Target, a dinitrogenase iron-molybdenum cofactor biosynthesis domain-containing protein from Hadesarchaea archaeon: MRRERRRYIVVRFEHGGIVKRVGERSGCEVSVVRELQPDGLVLGCRHTDLPKVREALKELGVEVLGVSGTIRKAVRKFWSGNAGK
Starting binder, an antibody Fv, with the heavy chain variable domain (HC) followed by the light (LC): VH: DVQLQESGPSLVKPSQTLSLTCSVTGDSVTRRGWSWIRKFPGNRLEYMGYVLRSGSTYYNPSLKSRISITRDTSKNQYYLDLNSVTTEDTATYYCANAILTYWGQGTLVTVSA VL: DIVLTQSPATLSVTPGNSVSLSCRASQSILVFLHWYQQKSHESPRLLIKFASSLHSGIPSRFSGSGSGTDFTLSINSVETEDFGMYFCQQSYDDNTTFGGGTKLEIK

Predicted complex (target, then binder):
Amino acid sequence: MRRERRRYIVVRFEHGGIVKRVGERSGCEVSVVRELQPDGLVLGCRHTDLPKVREALKELGVEVLGVSGTIRKAVRKFWSGNAGK
Amino acid sequence: DVQLQESGPSLVKPSQTLSLTCSVTGDSVTRRGWSWIRKFPGNRLEYMGYVLRSGSTYYNPSLKSRISITRDTSKNQYYLDLNSVTTEDTATYYCANAILTYWGQGTLVTVSA
Amino acid sequence: DIVLTQSPATLSVTPGNSVSLSCRASQSILVFLHWYQQKSHESPRLLIKFASSLHSGIPSRFSGSGSGTDFTLSINSVETEDFGMYFCQQSYDDNTTFGGGTKLEIK
Repeated sequence: MRRERRRYIVVRFEHGGIVKRVGERSGCEVSVVRELQPDGLVLGCRHTDLPKVREALKELGVEVLGVSGTIRKAVRKFWSGNAGK
Repeated sequence: DVQLQESGPSLVKPSQTLSLTCSVTGDSVTRRGWSWIRKFPGNRLEYMGYVLRSGSTYYNPSLKSRISITRDTSKNQYYLDLNSVTTEDTATYYCANAILTYWGQGTLVTVSA
Repeated sequence: DIVLTQSPATLSVTPGNSVSLSCRASQSILVFLHWYQQKSHESPRLLIKFASSLHSGIPSRFSGSGSGTDFTLSINSVETEDFGMYFCQQSYDDNTTFGGGTKLEIK
């Protein structure tokens, strides 16, 4: 099976260099999948890279709100769940 | 709603320190990163630097030896100090959050003997 | 430093017509390109985040596209309130930079 599994990380965004810094520190490819109002991002990475990416985010002081296997669940569970409740 | 308001002198003499205050309302100064930007005559914008929630700072290399950005959580304010100014520092100064979604109105600072 | 080159420097348009503004980066910045409007005597206003994401409260006649080095801001059916300066800004690097701006003026 050659299909790549992805993980989606909801973070609070407060400075511009986050993806470049995470990529440099982790050695992993990280993408911006979605922008969340007012100051959130959904980052994407390979599931096998997740531990390295999470450690890099922690070292950079980036607030991680949660991780999910789908974008829809990531947003619903870790971003919009506070707005309704 | 987050609102930002710059305050400080409009005229500063060469070699002095330019000190500006940004007053933040509608959010805590500790909940976001904050920045200073300036606009020179001729419409050139320059990002001066930021302070993050953690207190970590980044300063534009062109300003690194002269700039300081600090916060006062009790007053809900953050500050710009720019040392050893020259007439080339004449600009409109803006406060903003670090990702530039909220901006103050701007304040013109003239550096003149 | 990542240099952002905006063109044209000035763009004259009759209200009702559509325009496109260009921003070119000196190296790839992926999608970390943002667009701002600044009218006379006002602060910059964010229009577009991450090349193509319309900021909350911005009219849908504004749109953005591009990735890597070449980016475009489009305004469909320009309105009189749209005249002013437009700046691109990159957030790929901690040393954030702005383009030189495009002035949109009435023809």

Residue numbers ran sequentially along each chain. Everything reported here, structures and outcomes alike, was computed: a change in binding was predicted, never measured, and whether any design really binds is unknown.

The target's site combined a loop, F13 to G17, the helix residues V19, K20 and R21, and neighboring strands and loops from V30 to L41. Its acids E14, E35 and D39 lay near the bases R12, K20 and R21, with greasy patches at F13, V19, V32 and L41. In the starting model, HC covered mainly E14, H15 and D39, with HC R32 paired to D39 and HC R53 to E14 and E63. LC covered the helix and E35, with LC K49 paired to E35, LC D93 to K20 and LC D94 to R21.

The first design combined LC F50Q and LC S56K, and its predicted affinity was lower, so the starting antibody remained the template. LC F50, in CDR-L2, had rested against the target's F13, E35 and L41; Q50 kept only E35. K56, like S56, merely grazed Q37. A likely reason was the loss of a greasy aromatic ring beside F13 and L41, though the edits were not separated.

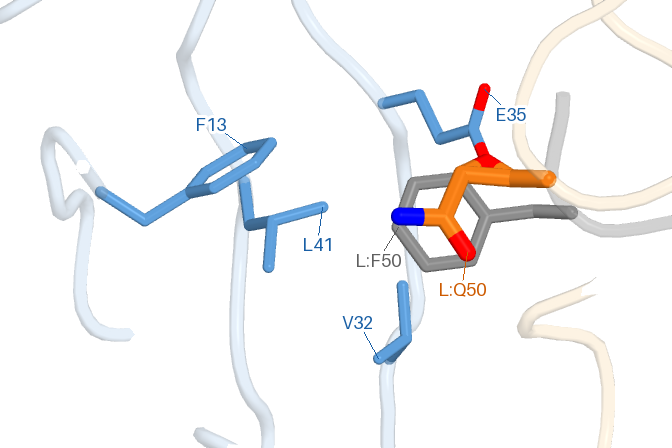
LC F50Q near the target's F13, V32, E35 and L41, with the old side chain in gray, the new one in orange and target residues in blue. Throughout, dashed lines are the polar contacts of just the one model drawn; the text counts only contacts that most of the models share.

The next design carried HC A98R and LC F50Y, and was predicted to be strongly damaging; the template stood. HC A98, in CDR-H3, was a small residue just brushing E14, while LC F50 sat in the pocket described above. The model gave no reliable placement for the variant, so its contacts could not be read. Arginine is far bulkier than alanine, and crowding at position 98 may have contributed.

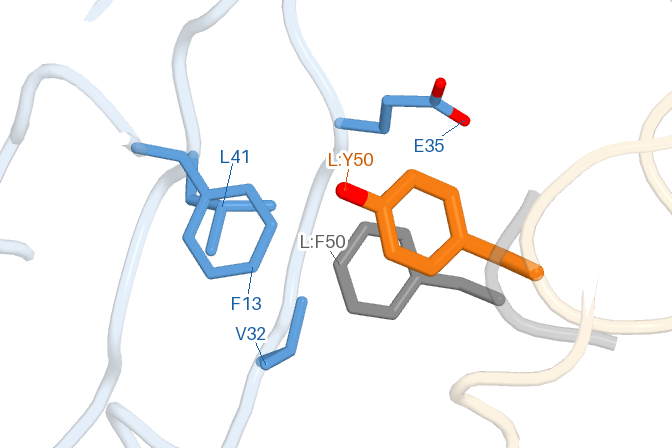
LC F50Y near the target's F13, V32, E35 and L41.

HC I99R came together with LC F32E, and predicted binding was improved; both edits entered the template. HC I99, in CDR-H3, had lain against F13, E14, H15 and D39. R99 kept most of that contact, formed a salt bridge with E35, and its side chain hydrogen-bonded to the backbone of P38. LC E32, in CDR-L1, still touched V19 but no longer V32. The new charge pairing with E35 probably helped, although the contribution of E32 stayed unknown.

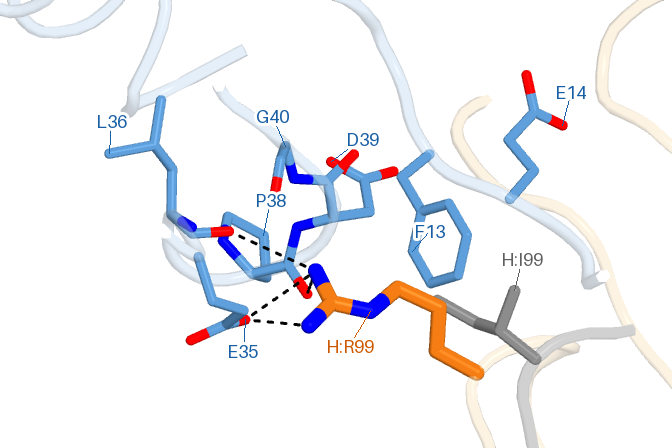
HC I99R near the target's F13, E14, E35, L36, P38, D39 and G40.

With HC Y50I and LC D93N, predicted affinity was lower, and the template was kept. HC I50, in CDR-H2, still rested on H15, as Y50 had. LC N93, in CDR-L3, lost the salt bridge to K20 and only skimmed G16, G17 and K20. HC R99 also exchanged its bond to the P38 backbone for one to that of G40. Losing the aromatic ring beside H15 may explain part of the drop, but the two edits could not be told apart.

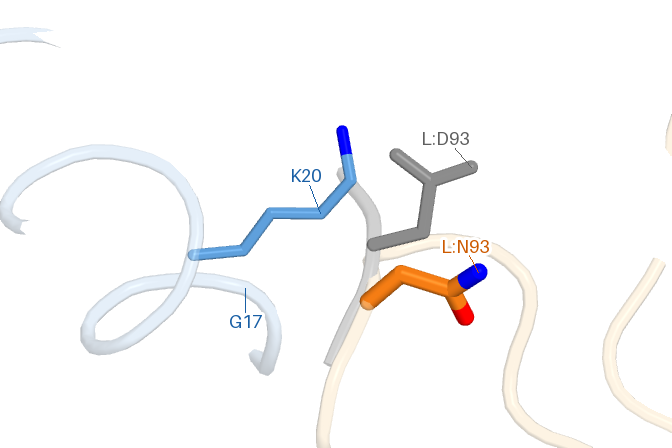
LC D93N near the target's G17 and K20.

LC D93P and LC D94T changed two neighbors in CDR-L3, and the pair was predicted to be severely damaging. The template was unchanged. D93 had paired with K20, and D94 with R21; neither proline nor threonine carries a charge to replace them. The variant had no dependable pose. Proline also stiffens the backbone, which may have disturbed the loop.

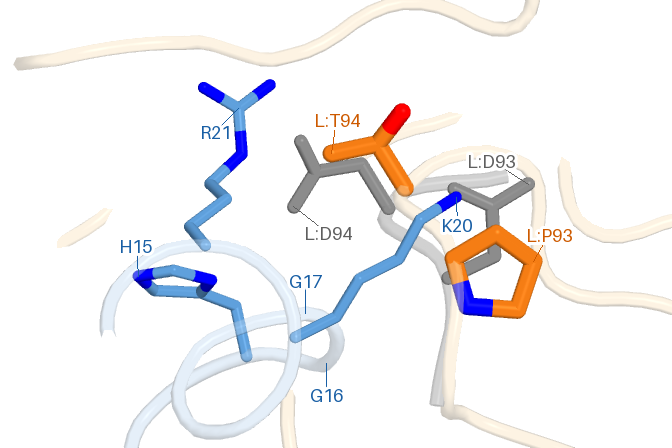
LC D93P and D94T, laid onto the earlier design's pose, near the target's H15, G16, G17, K20 and R21.

HC R99N and LC Y92E were tried together, and predicted binding was greatly reduced, leaving the template as it was. R99 had held E35 through a salt bridge and reached the P38 backbone, while LC Y92, in CDR-L3, had lain against K20. No trustworthy pose showed what replaced these contacts. Asparagine is shorter than arginine and uncharged, so it could not restore the pairing with E35, a plausible part of the loss.

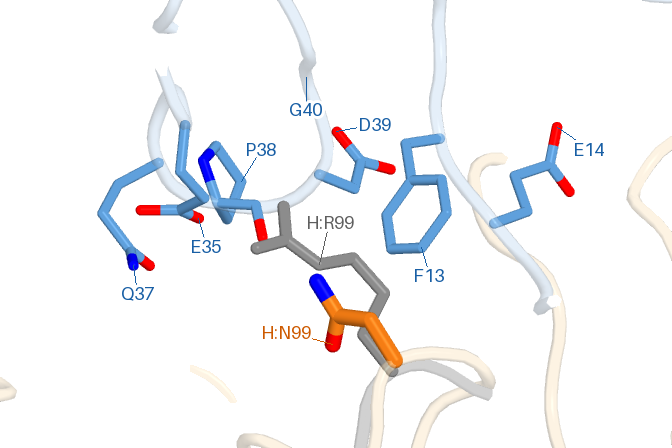
HC R99N, laid onto the earlier design's pose, near the target's F13, E14, E35, Q37, P38, D39 and G40.

The following design joined HC G33I to HC R53Y and was predicted to be heavily damaging; the template did not change. G33, in CDR-H1, had hydrogen-bonded to E14 through its own backbone. R53, in CDR-H2, had paired with E63 and touched E14, despite lying close to the like-charged R12. The variant's pose was again unreliable. Tyrosine cannot supply arginine's positive charge opposite E63, which probably mattered.

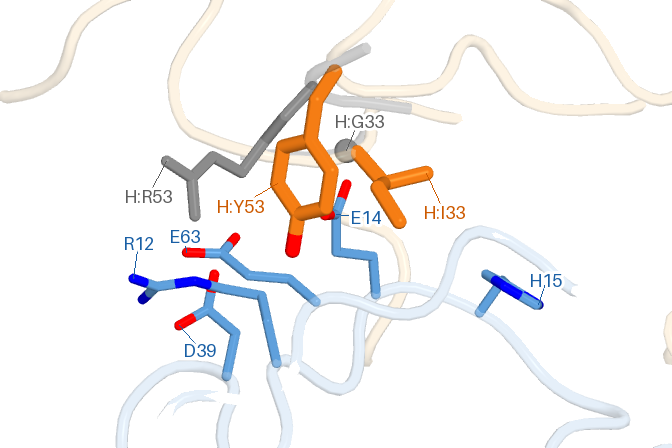
HC R53Y and G33I, laid onto the earlier design's pose, near the target's R12, E14, H15, D39 and E63.

HC G33D and HC Y102A gave a higher predicted affinity, and both joined the template. D33 kept the backbone hydrogen bond to E14 and gained side-chain contact with it, although two acids now sat close together. Y102, in CDR-H3, had only brushed P38, and A102 made no steady contact. Nearby, HC R32 gained a salt bridge to E14 and HC R53 one to D39. Those new charge pairs may have outweighed the repulsion at D33, but neither edit can be credited alone.

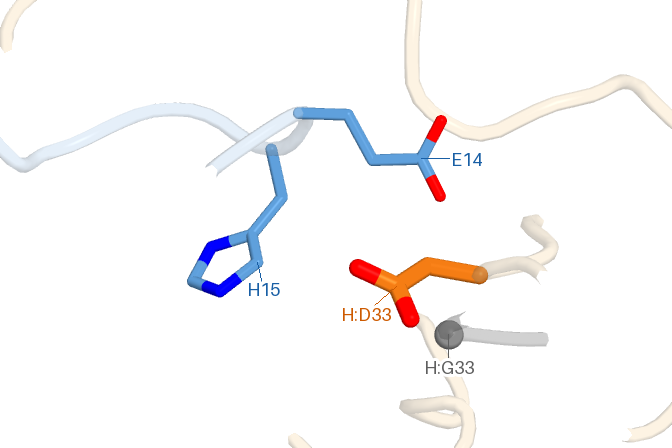
HC G33D near the target's E14 and H15.

LC L30Q and LC D94R were combined next. The pair was predicted to be advantageous, and both edits were carried forward. In CDR-L1, L30 had grazed V19 and V30; the side chain of Q30 hydrogen-bonded to the V30 backbone and touched S31. In CDR-L3, D94 gave up its salt bridge to R21, and R94 lay against that same residue despite the like charge. The polar bond at Q30 may have helped; the contacts did not explain why losing the D94 pairing went unpunished.

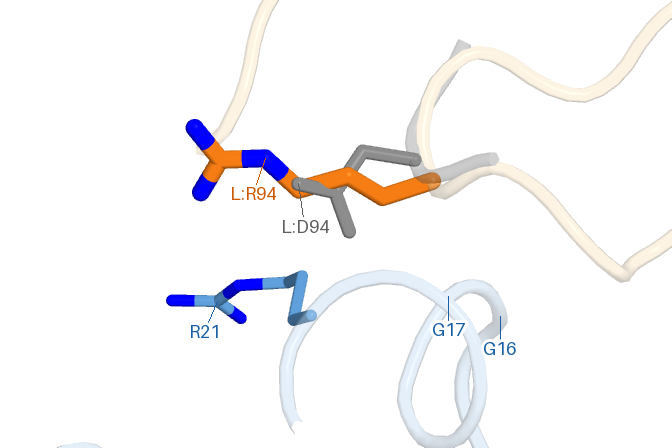
LC D94R near the target's G16, G17 and R21.

HC D33Q plus HC R99H brought a large predicted loss of affinity, so the template held. Q33 still touched E14 but lost the backbone hydrogen bond to it and the contact with H15. In the template, R99 had paired with E35, and its side chain had bonded to the backbones of F13, L36, P38 and G40; H99 kept only the F13 bond. HC R32 also left E14 and drifted close to R12. Histidine is shorter and more weakly basic than arginine, a likely handicap at position 99.

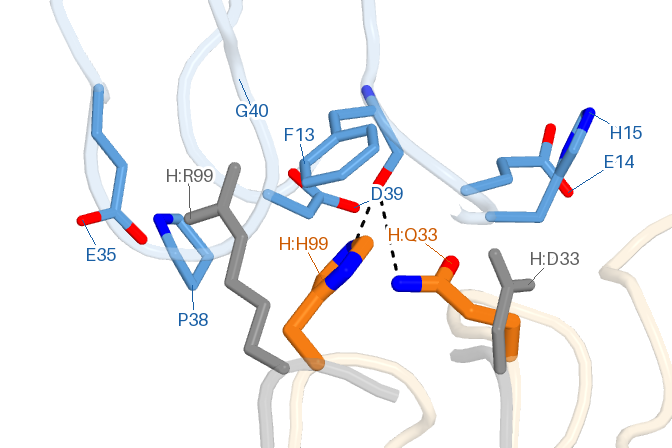
HC R99H and D33Q near the target's F13, E14, H15, E35, P38, D39 and G40.

The design with HC R32K and LC S91A had reduced predicted binding, and the template was retained. R32, in CDR-H1, had paired with E14 and bonded to the P38 backbone; K32 only rested on P38. LC A91, in CDR-L3, kept the backbone-to-backbone hydrogen bond with G17. Lysine keeps the positive charge but offers fewer hydrogen-bonding groups than arginine, which could account for the weaker grip, though S91A was not tested apart.

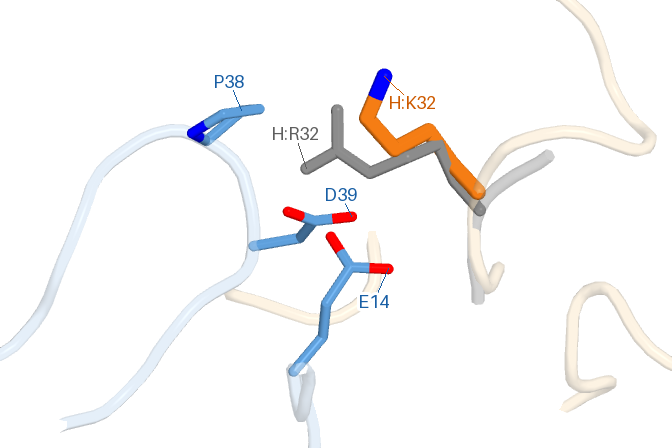
HC R32K near the target's E14, P38 and D39.

For HC L52H with LC D93S, predicted affinity was essentially unchanged, and the template stayed in place. H52, in CDR-H2, touched H15 more lightly than L52 had. S93 lost the salt bridge to K20, leaving faint contact with G16, G17 and K20. Meanwhile HC R32 switched its salt bridge from E14 to D39, and HC Y50 gained a hydrogen bond to H15. These shifts may have balanced the losses.

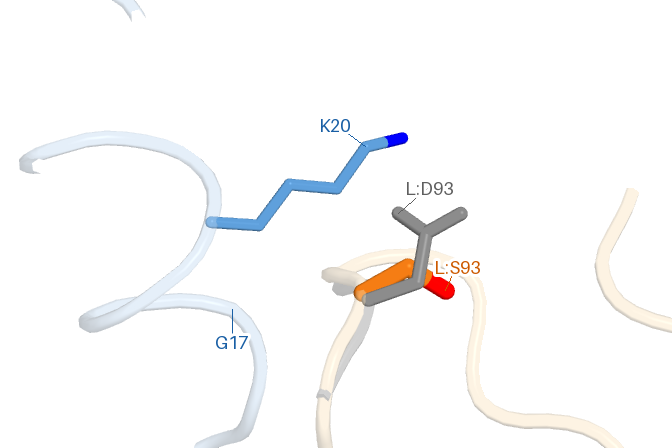
LC D93S near the target's G17 and K20.

LC Q30I and LC E32Y together were predicted to be tolerated, with no clear change, and neither was adopted. I30 lost the hydrogen bond to the V30 backbone and only grazed V19. Y32 filled more of the site, touching V19 and V32 while its side chain bonded to the V32 backbone. The gain at one CDR-L1 position may have offset the loss at the other.

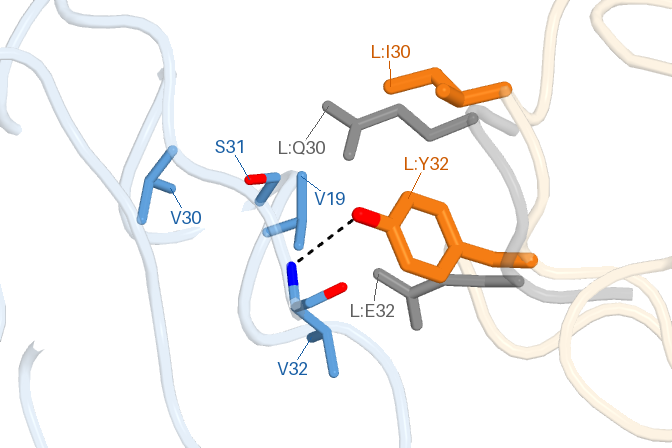
LC E32Y and Q30I near the target's V19, V30, S31 and V32.

HC A98P accompanied LC Y92Q, and predicted binding fell sharply; the template was untouched. P98 still contacted E14 and H15, as A98 had. Y92 had lain against V19 and K20, whereas Q92 scarcely met them. Glutamine has no aromatic ring to cover that surface, a probable contributor, but a strain from proline in CDR-H3 could not be excluded.

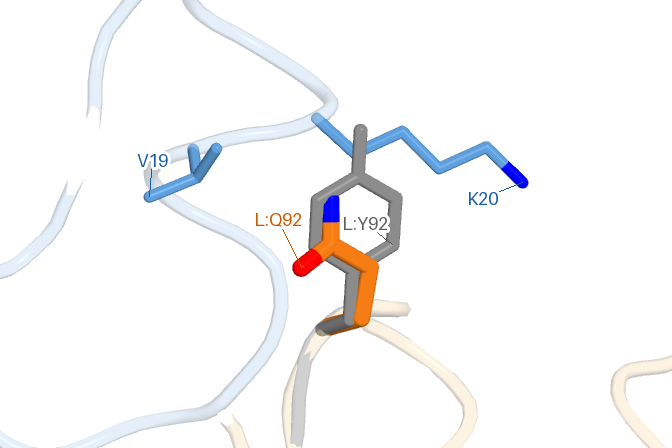
LC Y92Q near the target's V19 and K20.

HC R99L and LC F50N were predicted to be highly damaging as a pair, and the template remained. L99 lost the salt bridge and every side-chain hydrogen bond of R99, keeping only glancing contact with F13, E35 and P38. N50 bonded to E35 but gave up F50's contact with V32. Leucine has neither charge nor polar groups to satisfy E35 and the surrounding backbone, which fits the result.

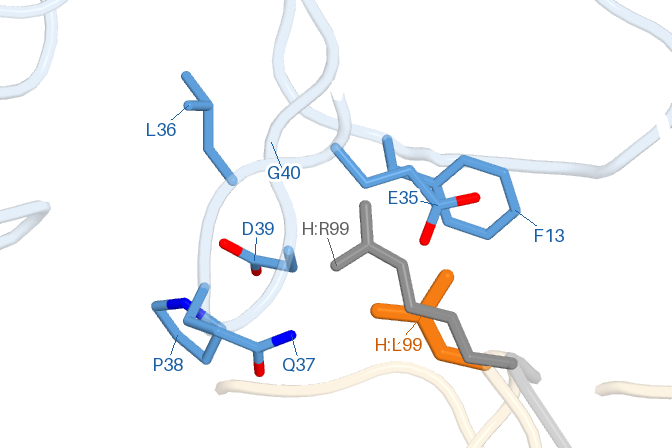
HC R99L near the target's F13, E35, L36, Q37, P38, D39 and G40.

With HC R99Y and LC Q30Y, predicted affinity was far lower, and the template was kept. Y99 lay against F13, H15 and D39 but lost E35, while Y30 found no steady partner. HC R32 also lost its salt bridge to E14. An aromatic ring could fill space at position 99, but without arginine's positive charge it could not pair with E35.

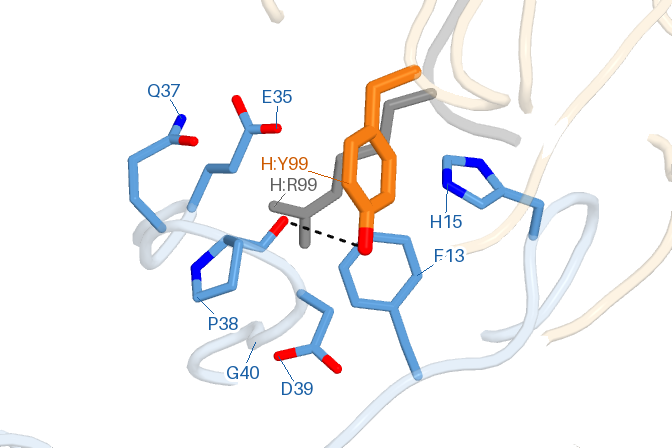
HC R99Y near the target's F13, H15, E35, Q37, P38, D39 and G40.

HC R99A and LC Y92L produced another severe predicted loss, and the template was not replaced. A99 retained contact with E14, including a backbone-to-backbone hydrogen bond, but nothing reached E35. LC K49 lost its own salt bridge to E35 as well, and L92 only skimmed G17 and K20. Alanine is too short and too plain to do the work of R99, the likeliest explanation, with L92 possibly adding to the harm.

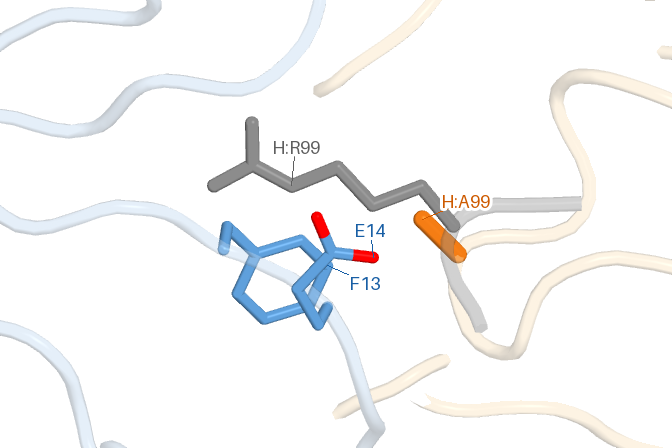
HC R99A, with the old binder laid onto the new pose, near the target's F13 and E14.

The overall best was therefore the template completed by LC L30Q and LC D94R, which also carried HC I99R, G33D and Y102A and LC F32E. Its predicted affinity was far higher than that of the starting antibody: VH: DVQLQESGPSLVKPSQTLSLTCSVTGDSVTRRDWSWIRKFPGNRLEYMGYVLRSGSTYYNPSLKSRISITRDTSKNQYYLDLNSVTTEDTATYYCANARLTAWGQGTLVTVSA VL: DIVLTQSPATLSVTPGNSVSLSCRASQSIQVELHWYQQKSHESPRLLIKFASSLHSGIPSRFSGSGSGTDFTLSINSVETEDFGMYFCQQSYDRNTTFGGGTKLEIK

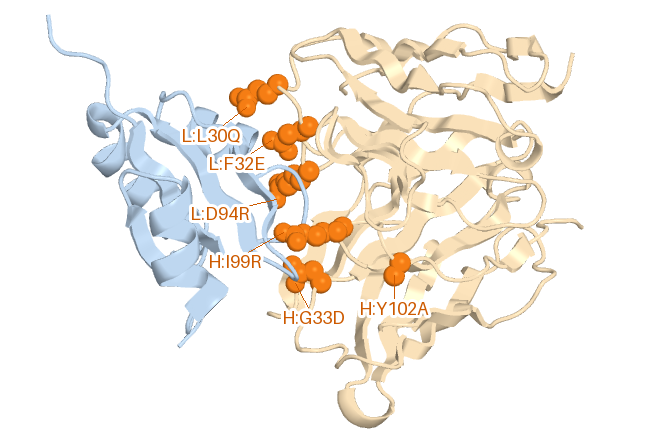
The whole final complex, with the target in pale blue, the binder in pale orange, and the side chains that differ from the start as orange spheres.

Taken together, the predictions favored a binder that met this target's acids with well-placed arginines. HC position 99 stood out: arginine reached E35 and the nearby backbone, and asparagine, histidine, leucine, tyrosine and alanine all came with large predicted losses, though always beside a second edit. HC R32 and R53 served E14 and D39. Lysine at 32 and tyrosine at 53 both appeared in weaker designs, so arginine is the safer choice at each.

On the light chain, the predictions favored keeping aromatic residues at two positions. Y92 covered V19 and K20, and its glutamate, glutamine and leucine replacements all fell in much weaker designs. F50 covered greasy surface beside E35; glutamine, asparagine and even tyrosine there accompanied losses. None of these edits was tested alone.

Other positions were more forgiving, or less clear. HC 33 accepted aspartate in an improved pair, but isoleucine and glutamine appeared in poor ones. LC 30 and 32 tolerated a joint change, and LC D93's salt bridge to K20 could be lost to serine without a clear penalty when HC L52H came along. LC 94 worked as arginine despite facing R21, so matching charges by eye was not a reliable guide there. What the predictions advise avoiding is an uncharged or shortened side chain at HC 99, loss of the ring at LC 92 or 50, and, more tentatively, arginine or proline at HC 98 and proline at LC 93.